# Mutations in a nanobody directed at an Oscillatoriales Rpn family protein

The surface covered by the nanobody was almost entirely helical, with leucine, valine and methionine side chains lying among polar and charged ones. It belonged to an Rpn family recombination-promoting nuclease/putative transposase from Oscillatoriales, and the sequence used may represent one domain of that protein.

Target sequence: MNAELSQKDAEIFQKDAQIKQGLLLGIEMGLKFRFGDEAVGILSEISAINDVKLLQEIISQIYQISSTDELRKLYIE

Starting nanobody (VHH): EVQLVESGGGVVQPGGSLRLSCVASRIIVGLSTMAWYRQTPGNQRDWLATIFVLGLTDYADSVKGRFTVSRDNAKNTVYLQMNSLRPEDTALYYCRDLVFDYWGQGTLVTVSS

In silico complex, binder last:
């Protein structure tokens, strides 16, 4: 019973890491496409984010913003 | 299970160069965000460089122009080329998988004056 709950917790944690991996790849692709090399600093900041909901918001906004500064407002402020 | 093994550390004189290697198992470095850190006694680990999946790289100001991160996906290896070494670069150097938060055991670099 307790060992099964511990395994479920580990599976959820691993799923979240896999979701983060996919979101970071998509964010990297979008930022590189839209902004080229200038996006690397903001990508470094974003890679430290563990909140999957925030990462999902970031990726949804990449093609809506005019500059990387607009994107930074989602996670700095 | 996941293992990151750093190597290539050693003793070098100021102005010298070293190339560090980080060989990974149970992860594919070309599909992950990989980074290098270093640590001096009594201090936190300091971020140095990151290489992203699509090849963008970023560097801490303290090492820009002197250090270069790269990888060889066929060997599942990440490298840190360190040039123009200074005594303050003396530290234990770690590679890290930023997505799954795995760390290597570290390789020691000593720059003696």
């Amino acid at each position: 019973m307790n060992a099964e709950l511990s395994q479920k917790d580990a599976e959820i944690f691993q799923k979240d890491a896999q979701i983060k991996q996919g979101l970071l790849l998509g964010i990297e692709m979008g930022l590189k496409f839209r902004f080229g090399d200038e996006a690397v600093g903001i990508l470094s900041e974003i890679s430290a984010i563990n909140d999957v909901k925030l990462l999902q918001e970031i990726i949804s906004q990449i093609y809506q913003i005019s500059s990387t500064d607009e994107l930074r407002k989602l996670y700095i402020e | 299970e996941v293992q990151l093994v750093e190597s290539g550390g050693g003793v070098v004189q100021p102005g010298g160069s070293l190339r560090l290697s980080c060989v990974a198992s149970r992860i594919i470095v070309g599909l992950s965000t990989m980074a290098w850190y270093r640590q001096t006694p009594g201090n936190q680990r300091d971020w140095l460089a990151t290489i992203f999946v699509l090849g963008l790289t970023d560097y801490a100001d303290s090492v820009k122009g002197r250090f270069t991160v790269s990888r060889d996906n066929a060997k599942n290896t990440v490298y840190l080329q360190m040039n123009s070494l200074r005594p303050e670069d003396t530290a234990l150097y770690y590679c890290r998988d930023l997505v799954f938060d795995y760390w290597g055991q570290g390789t020691l670099v000593t720059v003696s004056s």

None of these nanobodies was made or assayed; all structures and binding effects were computed. Residues were numbered sequentially along each chain, not by an antibody scheme. Each mutant was built from and compared with the current lead, the best design up to that point. The first lead was the starting nanobody, which could not be placed reliably on the target.

## F52Y

F52Y probably impaired binding, according to the prediction, and was dropped. It added a hydroxyl to an aromatic ring in CDR2, the second binding loop. Neither design had a dependable pose from which to explain the loss.

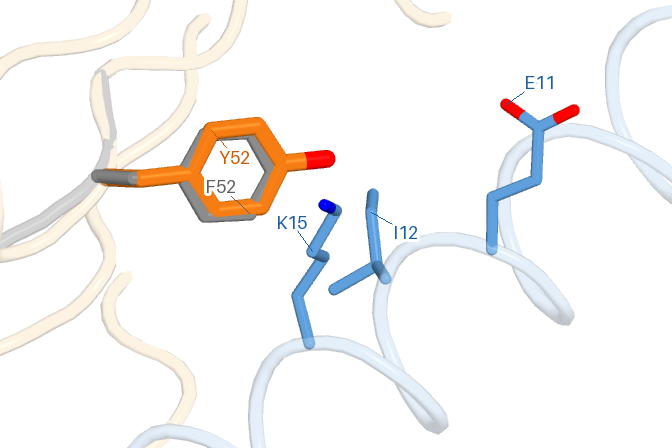
F52Y near target Glu11, Ile12 and Lys15, with the old binder laid onto the new pose, the old side chain gray, the new one orange and target residues blue. Here and below, any dashes link polar atoms that lie close in one sampled model; some don't hold up in repeat predictions, and the text doesn't count them.

## V99Y

Per the model, V99Y probably lowered affinity, so Val99 stayed. A large aromatic side chain replaced a small branched one in CDR3, but the binding mode remained unresolved.

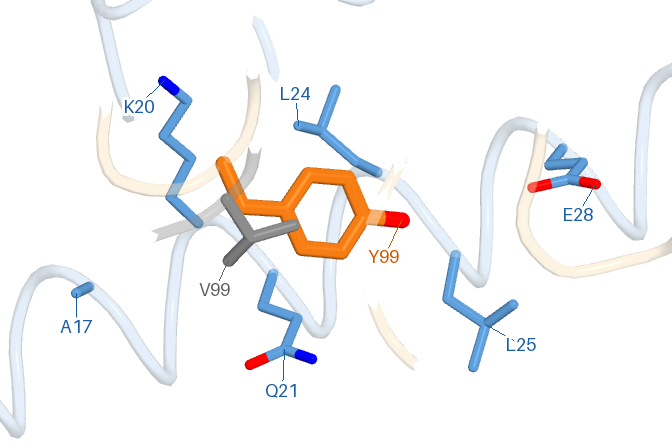
V99Y with target Ala17, Lys20, Gln21 and Leu24.

## L54Y, D58N and F100L

For the mutant combining L54Y, D58N and F100L, predicted binding was weaker than that of the current lead. CDR2 gained a ring and lost a negative charge, while CDR3 lost a ring. No trustworthy contacts explained the result, and all three were discarded.

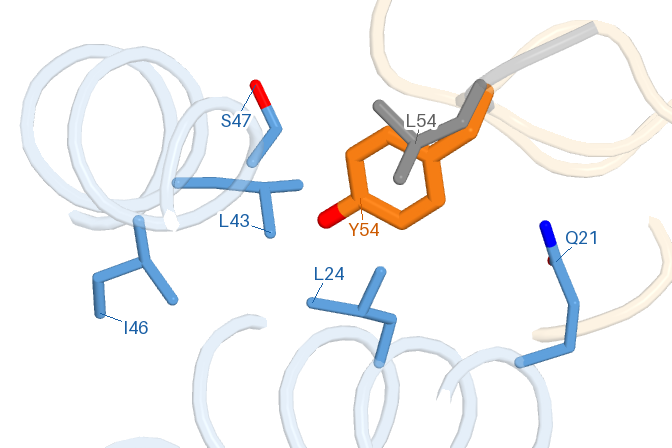
L54Y near target Leu24, Leu43 and Ile46, with the old binder laid onto the new pose.

## T33W

With T33W, computed binding went up sharply, and this mutant became the current lead. The nanobody now took a well-defined pose, in which Trp33 of CDR1 lay against target Leu24, Leu43 and Ser47 and hydrogen-bonded to target Glu28. Tryptophan plausibly suited this spot because its broad ring can cover leucines beyond a threonine's reach while its ring NH donates to a carboxylate.

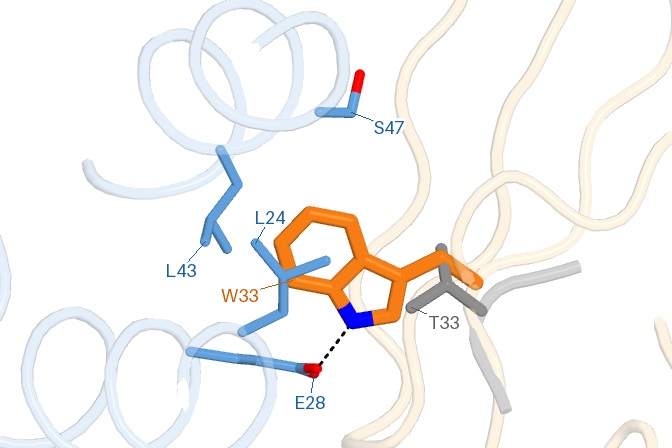
T33W with target Leu24, Glu28, Leu43 and Ser47.

## V53T, L54H and V99Y

The model estimated that V53T, L54H and V99Y together greatly diminished binding, and they were rejected. In the current lead, Val53 touched target Leu25, Leu54 rested against target Glu28, Met29 and Lys32, and Val99 met target Gln21 and Leu24. The mutant had no reliable pose. Making three aliphatic contact residues more polar may have spoiled their fit, though no single mutation could be blamed.

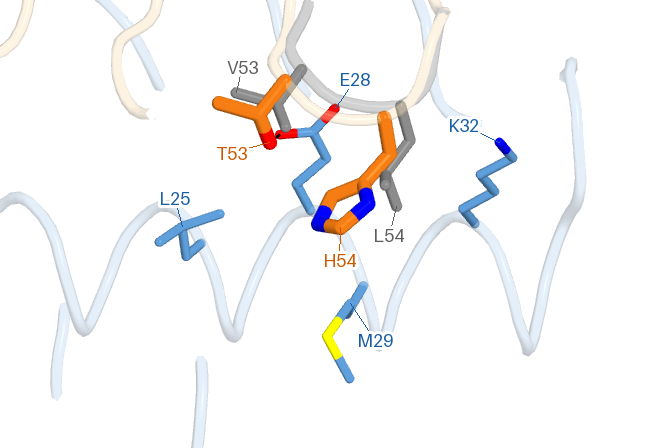
L54H and V53T with target Leu25, Glu28, Met29 and Lys32.

## T57V, L98T and V99I

The mutant carrying T57V, L98T and V99I was expected to bind more strongly than the current lead, and replaced it. Ile99 kept valine's contacts with target Gln21 and Leu24, where its extra carbon may have improved the fit. Binder position 57 still only grazed target Val40, and position 98 still brushed target Ser47 but no longer target Lys20. Elsewhere, Asp58 gained packing against target Ser44, and Leu54 lost a backbone hydrogen bond to target Lys32. The gain could not be assigned to one mutation.

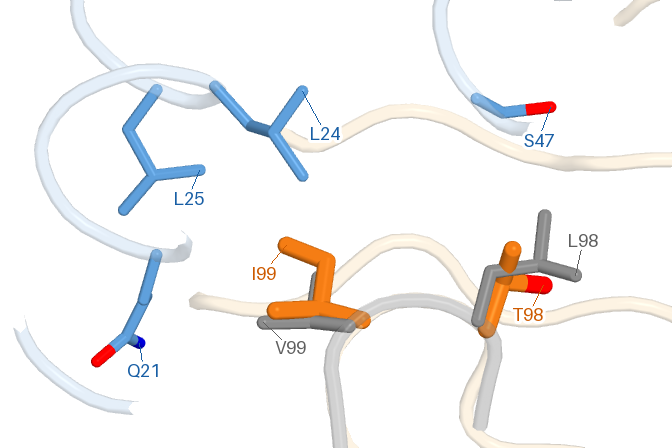
V99I and L98T with target Gln21, Leu24, Leu25 and Ser47.

## L31V, F52Y and F100A

L31V, F52Y and F100A probably impaired binding severely, as modelled, and were not kept. Leu31 had made a backbone hydrogen bond to target Gln21, Phe52 had covered target Val40, Leu43 and Ser44, and Phe100 had lain on target Ala17 and Gln21. The pose became uncertain, perhaps because one ring was removed and the other brought a hydroxyl to a largely nonpolar patch.

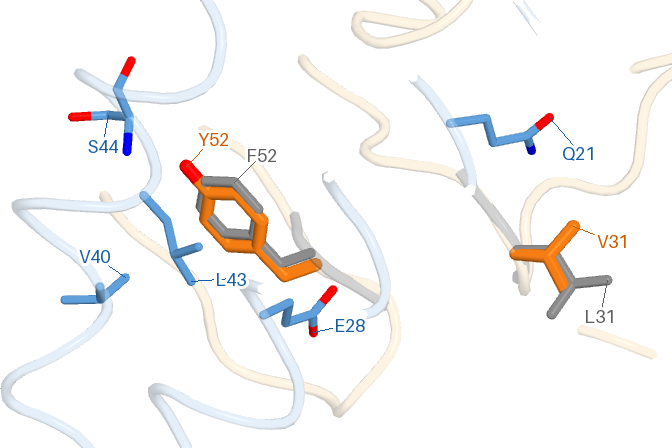
F52Y and L31V with target Gln21, Val40, Leu43 and Ser44.

## F52L

Per the model, F52L alone probably lowered affinity a great deal, so Phe52 was retained. Without the ring against target Val40, Leu43 and Ser44, the nanobody could no longer be placed with confidence. Leucine is also hydrophobic, which suggested that the size and flat shape of phenylalanine mattered.

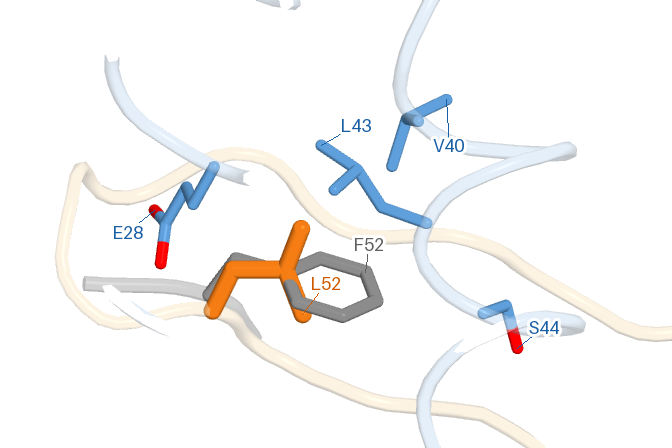
F52L with target Glu28, Val40, Leu43 and Ser44.

## L31F, F52T and F100E

For the L31F, F52T and F100E mutant, predicted binding was far weaker than that of the current lead, which stood. Binder position 31 grew bulkier beside target Gln21, while the phenylalanines facing target Leu43 and Ala17 gave way to a small polar residue and an acid. The loss of nonpolar surface may explain why no clear pose emerged.

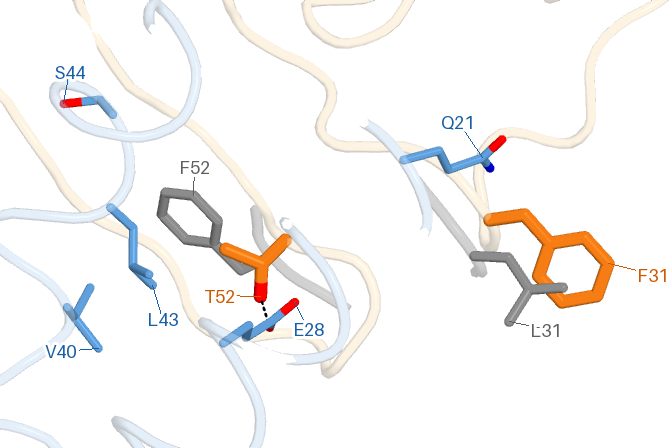
F52T and L31F with target Gln21, Val40, Leu43 and Ser44.

## L31D, F52W and L54Q

With L31D, F52W and L54Q, computed binding went down steeply, and the mutant was set aside. Its placement was unreliable. Tryptophan may have been too large for the patch around target Val40 and Leu43. Alternatively, polar replacements for the leucines near target Gln21 and Met29 may have been responsible.

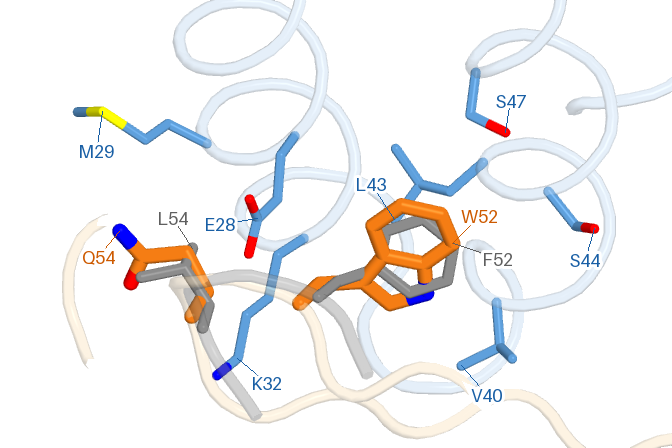
F52W and L54Q with target Glu28, Met29, Lys32, Val40 and Leu43.

## V53S

The model estimated that V53S left binding about the same, so the current lead was unchanged. Serine gave up valine's contact with target Leu25 but kept the backbone hydrogen bond to target Glu28, and Asp58 lost its packing against target Ser44. The nonpolar contact at binder position 53 therefore seemed dispensable.

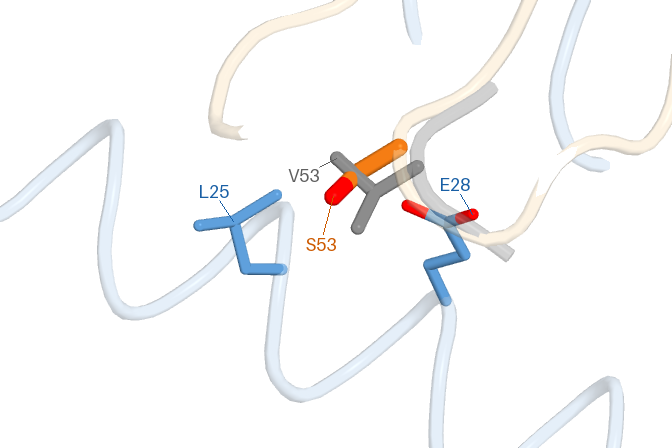
V53S with target Leu25 and Glu28.

## V53E, L56P and D58V

The V53E, L56P and D58V mutant was expected to bind much more weakly than the current lead, and was discarded. Leu56 had contacted target Lys32, Asp37 and Val40, and Asp58 had hydrogen-bonded to target Ser44. No dependable pose remained, and any of the mutations could have contributed. Glu53 put a like charge near target Glu28, proline constrained the CDR2 backbone, and Val58 had no side-chain group for hydrogen bonding.

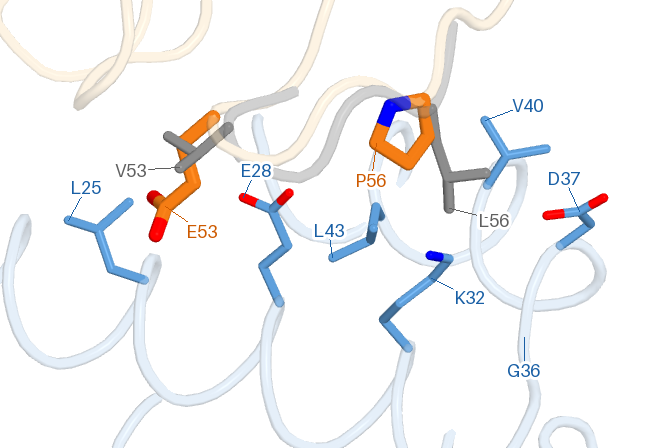
L56P and V53E near target Glu28, Lys32, Asp37 and Val40, with the mutant laid onto the earlier design's pose.

## V29L, V53S and T98L

V29L, V53S and T98L probably improved binding, by the model's estimate, and were carried forward as the current lead. Binder position 29 in CDR1 had no steady target contact before or after. Ser53 again kept the backbone bond to target Glu28 without touching target Leu25, the restored Leu98 only skimmed target Lys20 and Ser47, and Asp58 lost packing against target Ser44. Since V53S alone had been neutral, the gain presumably involved one or both of the other mutations, but the contacts did not explain it.

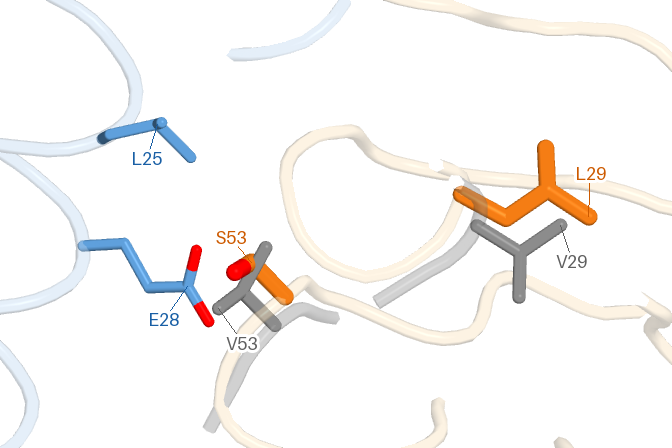
V53S and V29L with target Leu25 and Glu28.

## I28P, S53I and V57T

Per the model, I28P, S53I and V57T probably lowered affinity markedly, and none was adopted. Ile53 regained contact with target Leu25, binder position 57 stayed marginal, and position 28 still made no lasting contact. However, Trp33 lost packing against target Glu28, as did Leu56 against target Val40. Proline may have reshaped CDR1, or isoleucine may have shifted CDR2.

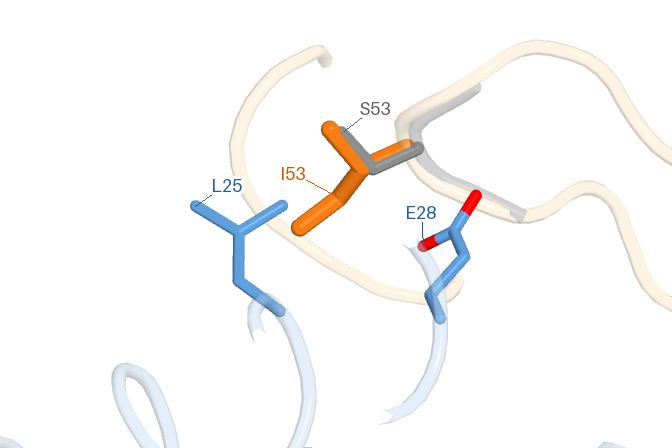
S53I with target Leu25 and Glu28.

## I99W

For the I99W mutant, predicted binding was far weaker than that of the current lead, so Ile99 stayed. Tryptophan still met target Gln21 but exchanged target Leu24 for Leu25. Although Ser53 gained a hydrogen bond to target Glu28, Leu31 lost its backbone bond to target Gln21 and Phe100 left target Ala17. The bulky ring appeared to displace its neighbors.

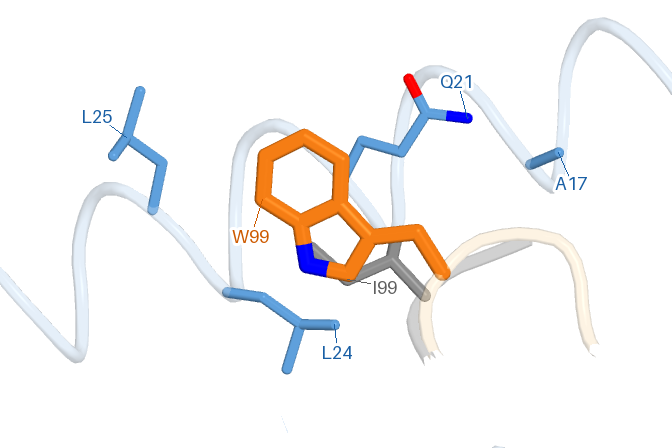
I99W with target Ala17, Gln21, Leu24 and Leu25.

## L31I, F52L and L98M

With L31I, F52L and L98M, computed binding fell far below that of the current lead, which was retained. Ile31 preserved the backbone bond to target Gln21, Leu52 traded target Ser44 for Glu28, and Met98 reached target Ser47 and Ala48 while forming a backbone bond to target Lys20. Trp33, Asp58 and Ile99 also gained contacts, but Trp33, Leu54 and Phe100 lost target Leu43, Lys32 and Gln21, respectively. F52L was a likely contributor, given its earlier effect alone.

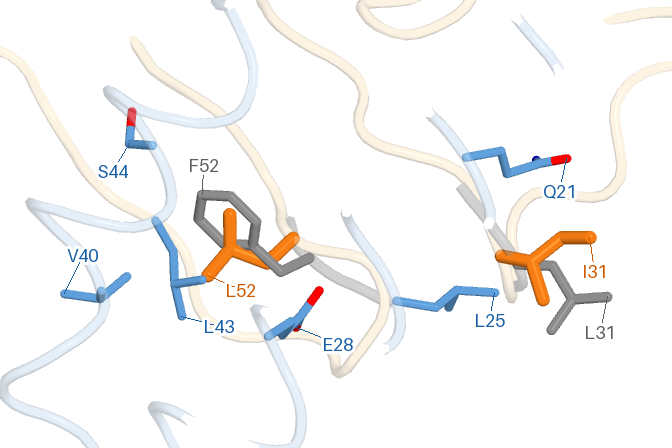
F52L and L31I with target Gln21, Glu28, Val40, Leu43 and Ser44.

## L29V, S53T and I99V

The model estimated that L29V, S53T and I99V greatly diminished binding, and they were dropped. Thr53 added packing against target Leu25 and further hydrogen bonding to target Glu28, while binder position 29 still lacked a steady contact. The shorter Val99 kept target Gln21 but lost target Leu24. This was consistent with a preference for isoleucine there, although I99V was not examined alone.

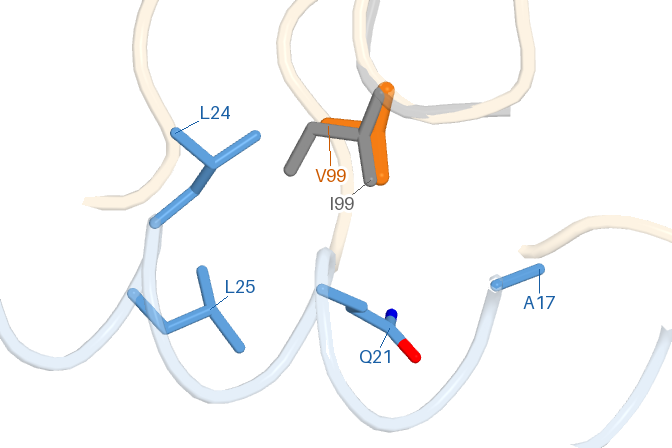
I99V with target Ala17, Gln21, Leu24 and Leu25.

## G55L

The G55L mutant was expected to bind far more weakly than the current lead, so Gly55 was kept. Both residues made only glancing contact with target Glu28. Even so, Leu31 lost its backbone bond to target Gln21, Phe100 its packing on that residue, and Trp33 its packing on target Glu28. Glycine may have allowed a CDR2 turn that leucine strained, altering how the whole nanobody sat.

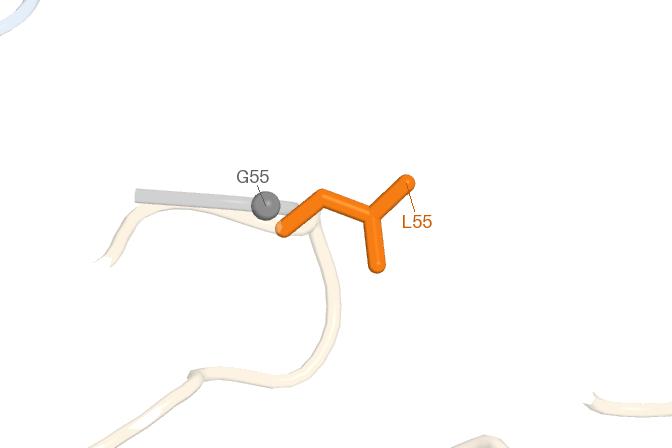
G55L, with no target residue close enough to be drawn.

## L56F

L56F probably impaired binding, according to the prediction, and was not adopted. Leucine had lain against target Asp37 and Val40, whereas phenylalanine contacted target Glu28, Lys32, Val40 and Leu43. Phe52 lost its own contact with target Val40, suggesting that the two rings competed for one patch.

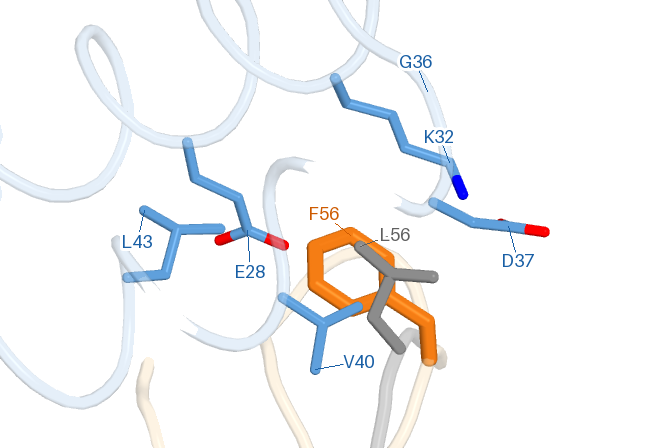
L56F with target Glu28, Lys32, Asp37, Val40 and Leu43.

## The final design and the target's preferences

The best design overall was the one produced by V29L, V53S and T98L. It differed from the start by V29L, T33W, V53S, T57V and V99I, with position 98 back to leucine. Its predicted binding was far stronger than that of the starting nanobody, and its interface was modelled with confidence.

Final nanobody: EVQLVESGGGVVQPGGSLRLSCVASRIILGLSWMAWYRQTPGNQRDWLATIFSLGLVDYADSVKGRFTVSRDNAKNTVYLQMNSLRPEDTALYYCRDLIFDYWGQGTLVTVSS

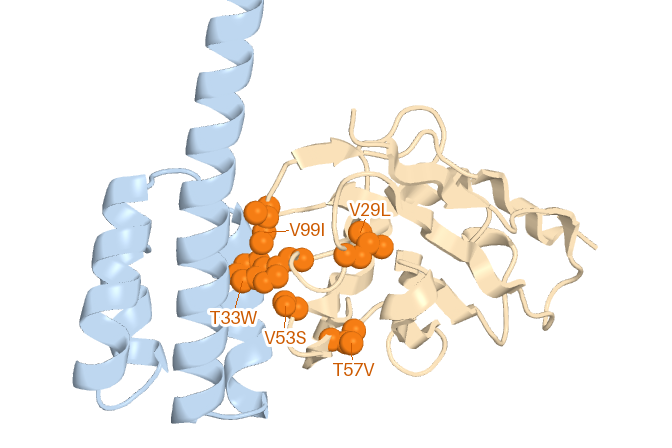
The whole final complex, with the target pale blue, the binder pale orange and the side chains that differ from the start as orange spheres.

The predictions favored an interface built around two aromatic binder residues. Trp33 covered target Leu24 and Leu43 while hydrogen-bonding to target Glu28, and Phe52 lay on target Val40, Leu43 and Ser44. Around them, the favored design had Leu54 against target Met29 and Lys32, Leu56 against target Asp37 and Val40, a medium-sized Ile99 against target Gln21 and Leu24, and Phe100 against target Ala17 and Gln21. Backbone hydrogen bonds joined Leu31 to target Gln21 and both Ser53 and Leu54 to target Glu28, with a small side chain sufficient at position 53, while Asp58 bonded to target Ser44. Support for the side chains at binder positions 31, 54, 58 and 100 came only from contacts and combined mutations.

The predictions disfavored leucine or tyrosine at binder position 52, aromatic residues at 56 or 99, and leucine in place of Gly55. Combinations that put proline into the loops or made Leu54 or Phe100 polar also fared badly. Added contacts did not improve predicted binding when they came at the expense of those made by Trp33, Phe52 or Phe100.